# Shaping a nanobody against Dyadobacter FixH

A phenylalanine sits in the middle of a short strand of the FixH protein from Dyadobacter, or of the portion used here. That strand and a nearby loop bearing acidic residues form the site for a nanobody.

Target sequence: MTYQPNSQQVTFVLPMYFTKAEIVFSKSSKSLENFSFKIVPTSKPVHAISTEILEKGQWLAQLIWSQGKSQFCSEQVIDIN

Starting nanobody: QVQLQESGGGLVQAGESLRLSCAASGGTSGVYIMGWFRQAPGKEREFVASILWSRGRTYAMDFVKGRFTISRDNSKNTLYLQMNSLKPEDTAVYYCAARSRPGTINVEEDYDYWGQGTQVTVSS

The two are predicted to dock like this:
């Protein structure tokens, strides 16, 4: 998972045939503002999710996906300016 | 209870622009997010874009990236979707939706209030 601040997005690669996928943005504090997005399969394995909805601060981005019975997680801290 | 009414749909040629409006009545003080969905013939309804109602921050799907802009006018309690460079594949009924609670931004089951839809038809 790669954060691209100049394009205001995170990019990542998923298998073409995942069962479920979701990205969750949460603050490290006790903020109630969590934003999650269901990842919809496309014709390409590369996905981009805009970070424009996120206000300034430090966010944990958690990419969670499944394939069959297996579940995977990728995490990255991003700083929104 | 918020009530939503879409307008601004119609028939246009490819490459032209349309601006959709969604008037919100019945009070928006409890509205957290408003957004647009669309449903093409024979397809499931799909998420297009959303806006945090009080803060104005936005999200839009990649398939409309750079072409559609979601916005709002708080003084008129009106949500907008500016659609530029329209393509035949943008042909759909466009729905305005609102929700009062946190949840997954692009999942229609998390939206509490829906308009009746406005038809957009793009011919080549």
């Amino acid at each position: 998972m790669t954060y691209q601040p100049n394009s205001q997005q995170v990019t990542f690669v998923l298998p073409m045939y995942f069962t479920k996928a979701e990205i969750v943005f949460s603050k490290s504090s006790k903020s109630l503002e969590n934003f999650s997005f269901k990842i919809v399969p496309t014709s390409k394995p590369v996905h981009a999710i805009s970070t424009e909805i996120l206000e300034k601060g430090q966010w944990l981005a958690q990419l969670i996906w499944s394939q069959g019975k297996s579940q995977f997680c990728s995490e990255q801290v991003i700083d929104i300016n | 209870q918020v009530q939503l009414q879409e307008s601004g749909g119609g028939l246009v040629q490819a490459g032209e622009s349309l601006r959709l409006s969604c008037a919100a009545s019945g009070g928006t003080s409890g509205v957290y997010i408003m957004g647009w969905f669309r449903q093409a013939p024979g397809k499931e309804r799909e998420f297009v874009a959303s806006i945090l109602w009080s803060r104005g921050r936005t999200y839009a799907m990649d398939f409309v990236k750079g072409r559609f802009t979601i916005s709002r006018d708080n003084s008129k309690n009106t949500l907008y979707l500016q659609m530029n460079s329209l393509k035949p594949e943008d042909t759909a009924v466009y729905y305005c939706a609102a929700r009062s609670r946190p949840g997954t931004i692009n999942v229609e089951e998390d939206y509490d209030y829906w308009g009746q839809g406005t038809q957009v038809t793009v011919s080549s």

Numbering is sequential along each chain, with no antibody scheme. All structures and binding effects here are computed predictions, not laboratory measurements.

At the start, the nanobody's CDR3 runs along target residues F35 to K38, while CDR2 meets I53, L54 and E55. Each mutant is made from the running best and compared with it. Replacements always refer to the nanobody.

## S50P

What happens when the nanobody's S50, in CDR2 and only grazing target I53, becomes proline?

Predicted binding is improved, and this mutant becomes the running best. The proline rests against I53, whose hydrocarbon side chain probably prefers a nonpolar ring to a hydroxyl.

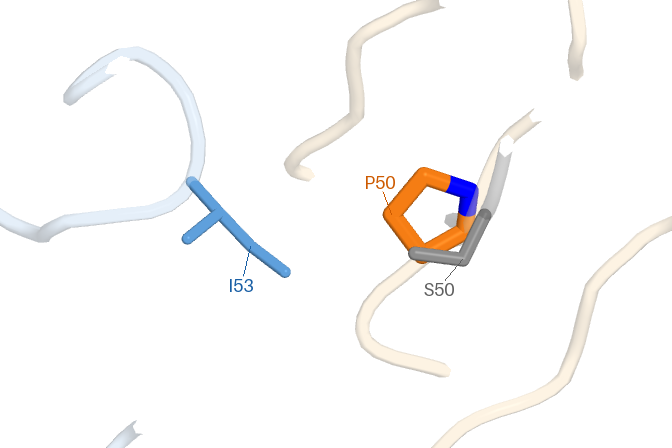
S50P beside target I53, with the old side chain gray, the new one orange and target residues blue. These views use one predicted model apiece and draw its polar contacts as dashes; the discussion ignores those that don't recur across predictions.

## L52M and N106E

Nanobody L52 in CDR2 leans on target F35 and I53, while N106 in CDR3 touches F37 and K38 and hydrogen-bonds to the K38 backbone. Can methionine and glutamate stand in?

The predicted effect is strongly negative. The model finds no reliable placement, so neither replacement can be singled out.

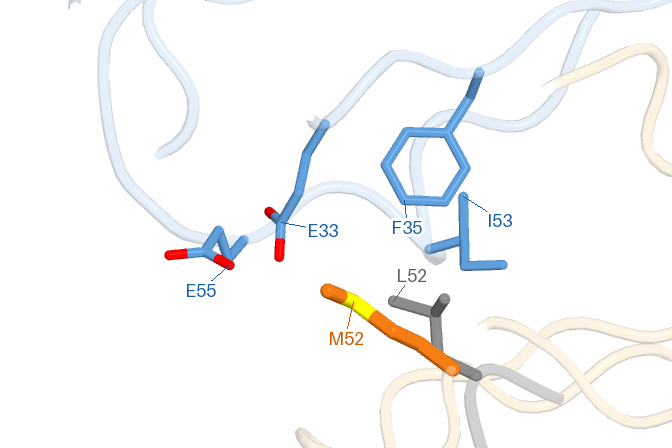
L52M with target E33, F35, I53 and E55.

## I105F

CDR3's I105 lies against target F35 and F37 and pairs backbones with S36. How does phenylalanine fare here?

This mutant is far less likely to bind, by the model, and has no dependable pose. A rigid ring may be too bulky beside the target's phenylalanines.

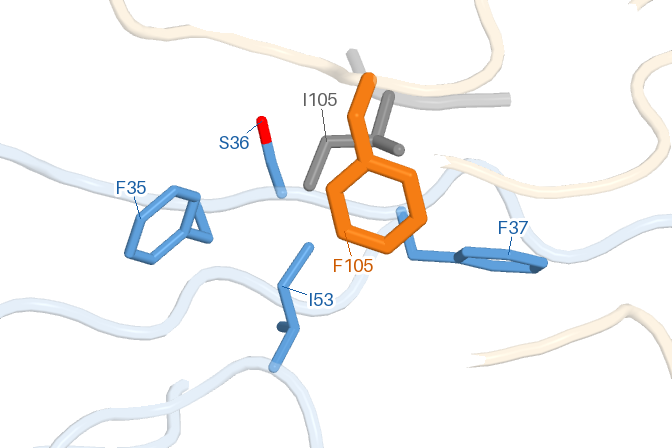
I105F with target F35, S36, F37 and I53.

## Y32L and R57H

CDR1's Y32 skims target L32 to F35. CDR2's R57 lies along I53 to E55 and hydrogen-bonds to the backbone of E52, I53 and L54. What do leucine and histidine do?

Predicted binding is reduced, and the placement becomes uncertain. Histidine lacks arginine's reach, though Y32L may also contribute.

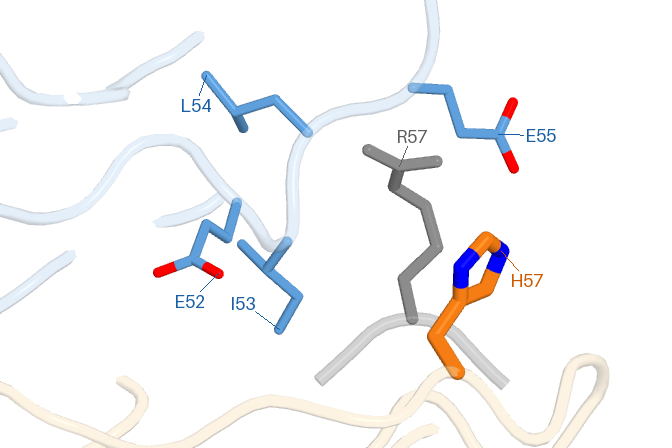
R57H, overlaid on the earlier pose, with target E52 to E55.

## P102S

Does it matter if P102 in CDR3, which rests on target L32, becomes serine?

The change is predicted to be about neutral and is not kept. Serine merely brushes target N34, suggesting that the L32 contact contributes little.

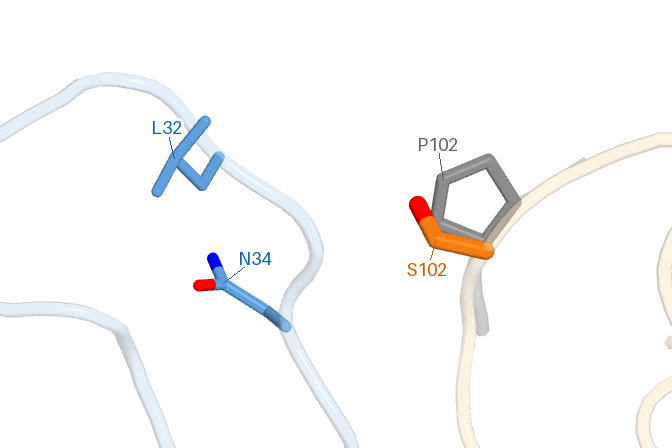
P102S with target L32 and N34.

## T104H

T104 in CDR3 hydrogen-bonds to target S36 and touches F37 and K38. What does histidine bring?

Predicted binding is essentially unchanged, so threonine stays. Histidine keeps those contacts and adds a hydrogen bond to target E22, apparently for no net gain.

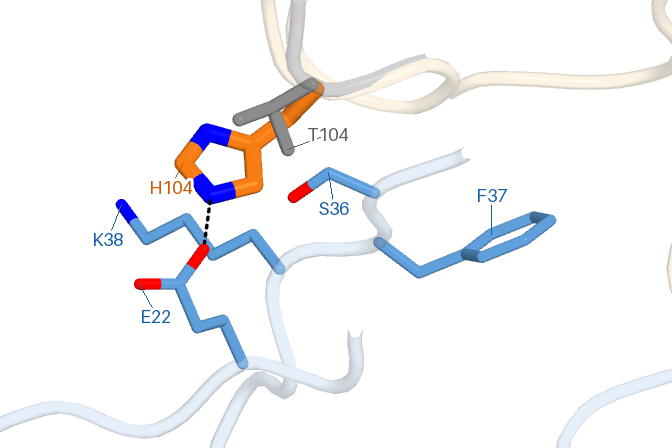
T104H with target E22, S36, F37 and K38.

## T58S and T104Y

What if the same threonine becomes tyrosine, while CDR2's T58, at the fringe of target E52 and I53, becomes serine?

The pair is predicted to boost binding and joins the running best. Tyrosine hydrogen-bonds to target E22 and spreads over E22, S36, F37 and K38, while S58 only grazes E52. Broader coverage may help, but neither replacement is tested alone.

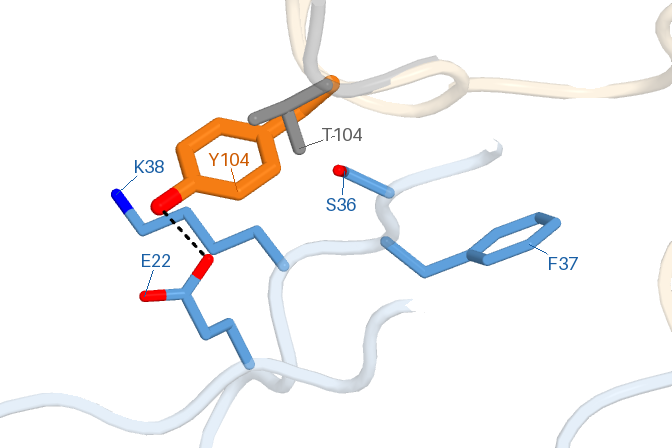
T104Y with target E22, S36, F37 and K38.

## L52H and I105Q

Nanobody L52 and I105 both touch target F35, and also reach I53 and F37 respectively. Can polar histidine and glutamine take their places?

The predicted effect is positive, and both are carried forward. H52 stays on F35, while Q105 keeps F37 and the backbone pairing and adds a hydrogen bond to the S36 backbone. Elsewhere, nanobody Y32 bonds to the target N34 backbone, nanobody I33 meets F35, and framework F47 settles on F37 as Y59 leaves it. The gain may reflect this wider reseating.

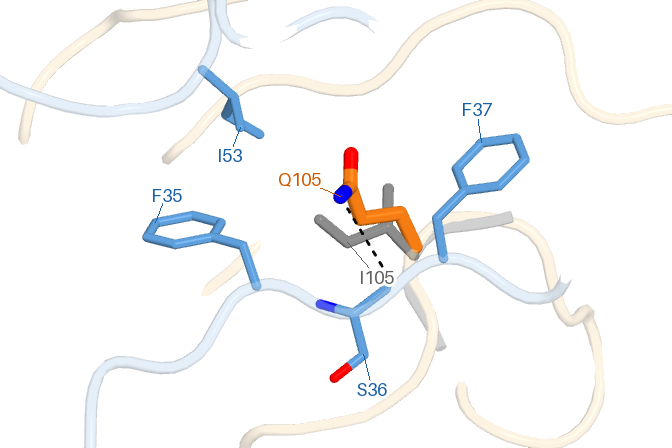
I105Q with target F35, S36, F37 and I53.

## Y59F and N106D

CDR2's Y59 lies on target S50, E52 and I53, and nanobody N106 holds the K38 backbone. What follows from removing the former's hydroxyl and making the latter acidic?

Predicted binding is sharply reduced. Both residues keep their contacts and F59 gains target F37, but framework F47 and M61 lose that ring. This shift may matter, though the contacts do not clearly explain so large a drop.

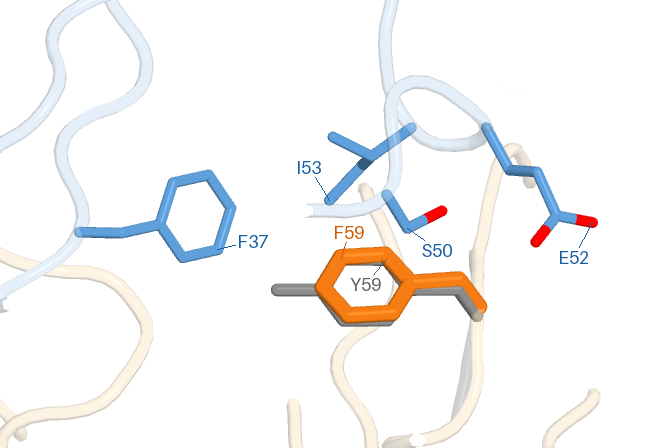
Y59F with target F37, S50, E52 and I53.

## Y104G

Nanobody Y104 covers target E22 and S36 to K38. What happens with no side chain there?

The replacement is predicted to be highly deleterious. Glycine retains only a hydrogen bond from its backbone to S36, and nanobody Y32, F47 and M61 lose contacts too. A side chain here seems to steady the wider interface.

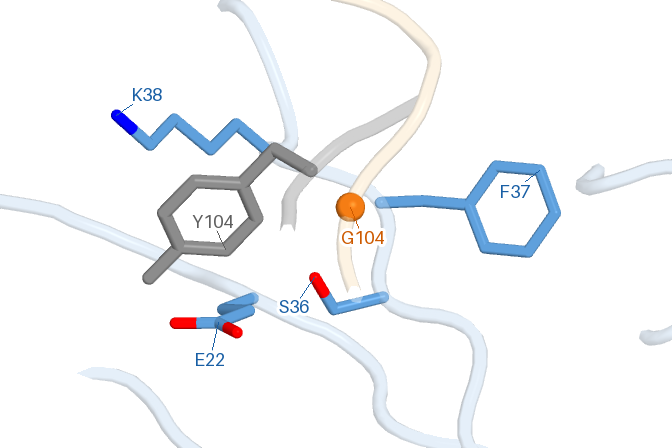
Y104G with target E22, S36, F37 and K38.

## R57E and Y104V

What if that tyrosine becomes valine, while nanobody R57, lying along target I53 to E55, becomes glutamate?

The model makes binding far less likely and cannot settle on a pose. Glutamate may be repelled by target E52 and E55, and cannot donate arginine's hydrogen bonds, but this mutant alone cannot apportion blame.

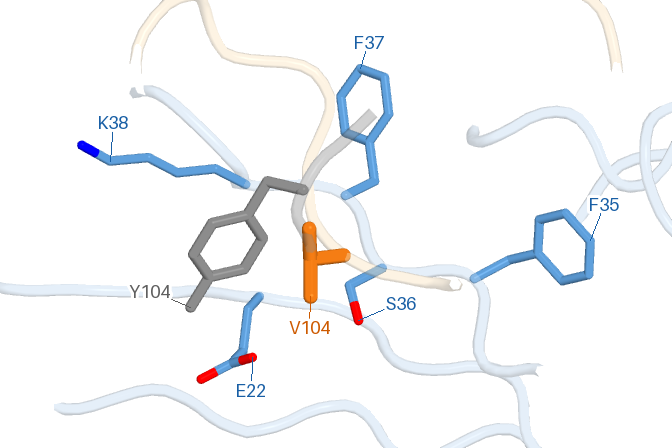
Y104V, overlaid on the earlier pose, with target E22 and F35 to K38.

## V31I, R99M and Y104V

How does valine in place of Y104 fare alongside replacements of V31 in CDR1 and R99 in CDR3, neither of which steadily touches the target?

Predicted binding is improved, and all three enter the running best. V104 covers target S36 to K38 without the E22 bond, while I31 and M99 make no lasting contact. Nanobody H52 gains I53, Q105 closes on S36, and R55 loses its salt bridge to target E33. Credit cannot be divided, but valine's acceptability points to R57E as the previous mutant's problem.

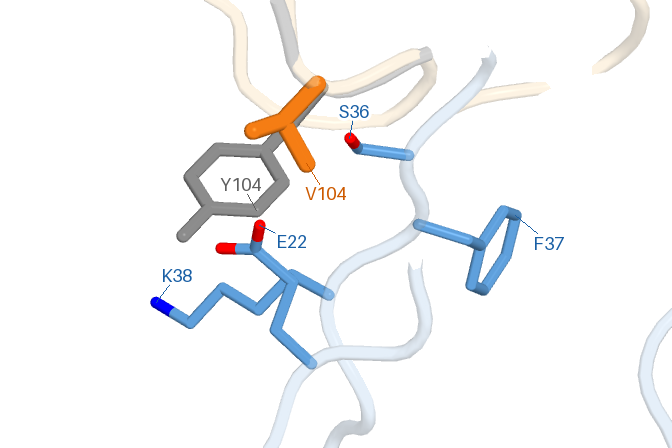
Y104V with target E22, S36, F37 and K38.

## I33F

CDR1's I33 sits against target F35. What does an aromatic ring do here?

It is predicted to diminish binding greatly. The ring reaches F35 and I53, and R55 regains target E33, but nanobody Y32 loses N34 and F35, and P50 loses I53. The extra bulk probably displaces its neighbors.

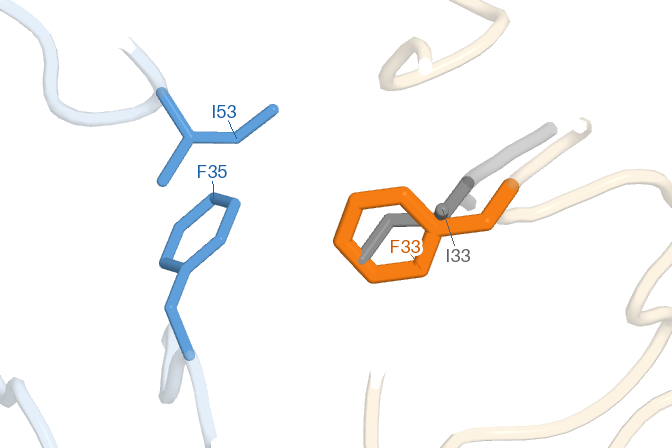
I33F with target F35 and I53.

## H52L, R57K and Q105I

Nanobody H52 touches target F35 and I53, Q105 bonds to S36, and R57 bonds to the E52 and L54 backbone. What if the first two revert and arginine becomes lysine?

The predicted effect is strongly negative. L52 and I105 make nonpolar contacts, but the extra S36 bond goes and the framework leaves F37. K57 touches only I53, hinting that positive charge alone cannot replace arginine.

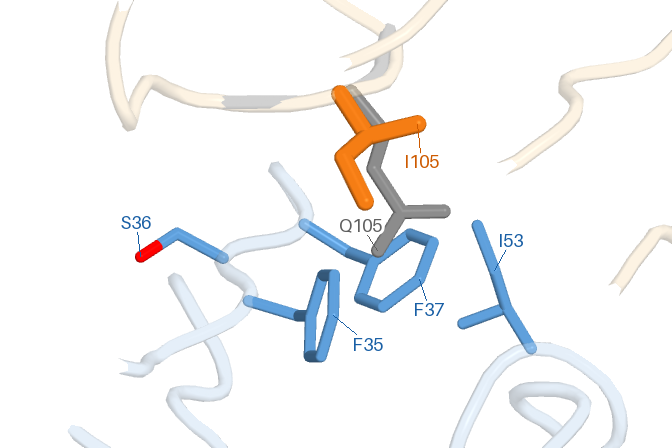
Q105I with target F35, S36, F37 and I53.

## R55I and N106K

CDR2's R55 forms a salt bridge with target E55, and nanobody N106 lies against F37 and K38. How do isoleucine and lysine compare?

Predicted binding falls steeply, with no trustworthy pose. Losing the bridge and placing a positive charge beside K38 could each be responsible.

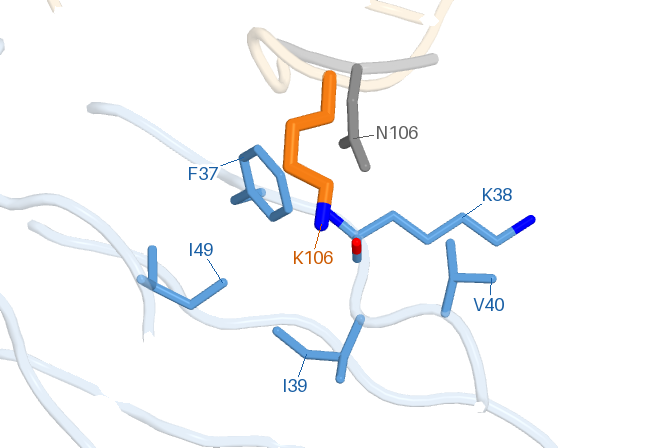
N106K, overlaid on the earlier pose, with target F37, K38 and their neighbors.

## Y32M, R57Q and G103H

Nanobody Y32 holds target N34 and F35, R57 grips the E52 to E55 loop, and CDR3's G103 just reaches S36. What comes of replacing all three?

Binding is far less likely, by the model. M32 shifts to target E33, Q57 keeps only I53, and H103 remains marginal. Lost hydrogen bonds to the target backbone are a plausible cause.

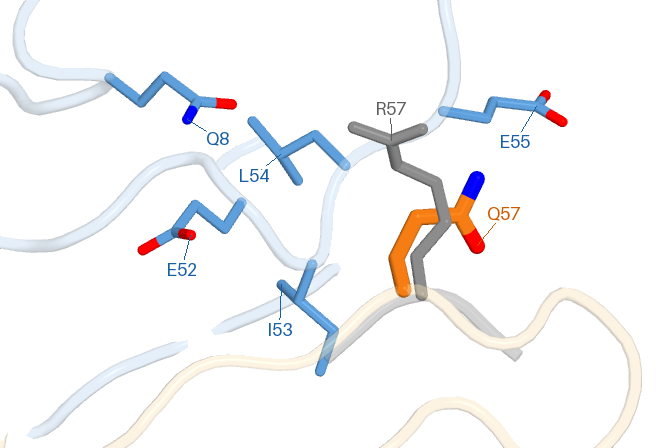
R57Q with target Q8 and E52 to E55.

## Y32D and I33V

Nanobody Y32 and I33 share target F35, and Y32 also bonds to the N34 backbone. Can smaller residues serve?

The pair is predicted to diminish binding. V33 still touches F35, but D32 has no stable contact, so losing tyrosine, or adding an acid near target E33, is the likelier cause.

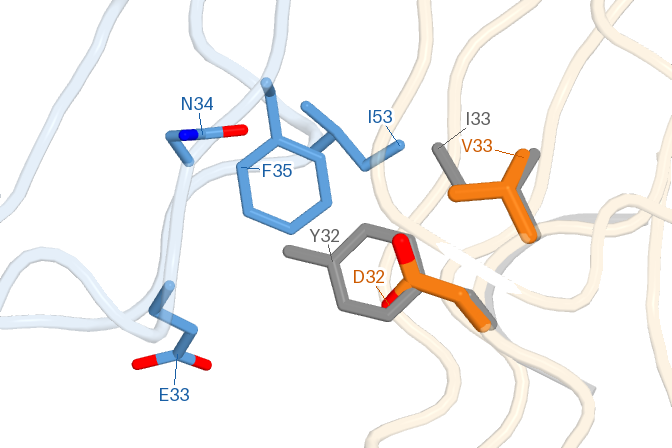
Y32D and I33V with target E33, N34, F35 and I53.

## H52Y and R57H

What if nanobody H52, against target F35 and I53, grows to tyrosine while R57, on the E52 to E55 loop, becomes histidine?

Predicted binding is greatly reduced, and no convincing pose emerges. Tyrosine may crowd its site, and histidine probably cannot reproduce arginine's backbone bonds.

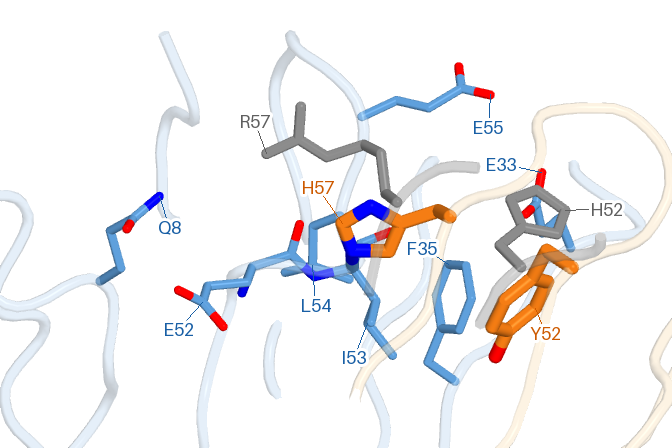
R57H and H52Y with target residues including F35 and E52 to E55.

## V104S and Q105I

Nanobody V104 covers target S36 to K38, and Q105 bonds to the S36 backbone. What do serine and isoleucine make of this strand?

Together they are predicted to be highly deleterious. S104 bonds to S36 but no longer covers F37 and K38. I105 touches F35 and F37 yet lacks glutamine's extra bond, and framework F47 and M61 leave F37. Both replacements may contribute.

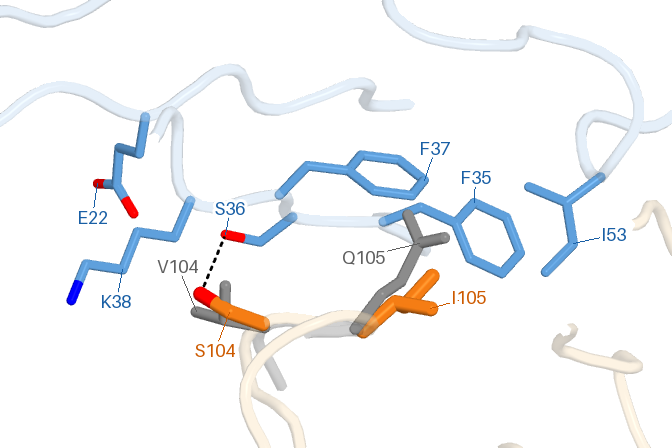
Q105I and V104S with target residues including F35 to K38.

## What this target wants

The best design overall carries V31I, S50P, L52H, T58S, R99M, T104V and I105Q. Its predicted binding is greatly improved over the start, and its modelled interface is confident.

Final nanobody: QVQLQESGGGLVQAGESLRLSCAASGGTSGIYIMGWFRQAPGKEREFVAPIHWSRGRSYAMDFVKGRFTISRDNSKNTLYLQMNSLKPEDTAVYYCAAMSRPGVQNVEEDYDYWGQGTQVTVSS

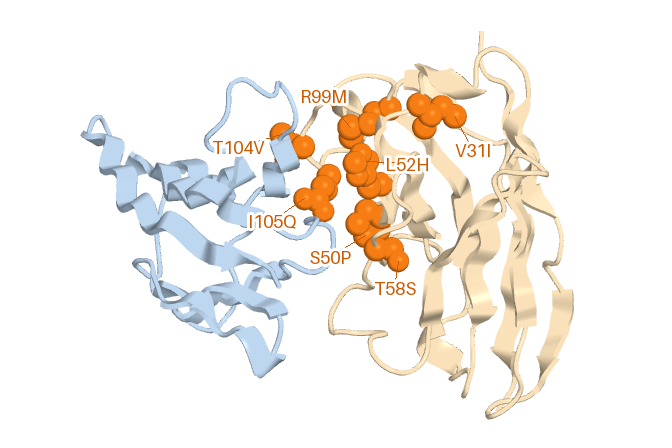
The final complex, with the target pale blue, the nanobody pale orange and side chains that differ from the start as orange spheres.

Along the target strand, the predictions favor backbone pairing with S36, glutamine at nanobody position 105, and a side chain at 104 that covers F37 and K38, as valine or tyrosine does. Nanobody N106 holds the K38 backbone, and framework F47 and M61 flank F37. Around target F35 and I53, they favor the nanobody's Y32 and compact I33, P50 and H52. At the acidic loop, they favor R57 for backbone hydrogen bonds and R55 for a salt bridge to target E55.

The predictions argue against phenylalanine at nanobody positions 33 or 105 and glycine at 104. Every mutant that replaces Y32 or R57, or puts a charge at 106, also fares worse, though always in combination with other replacements.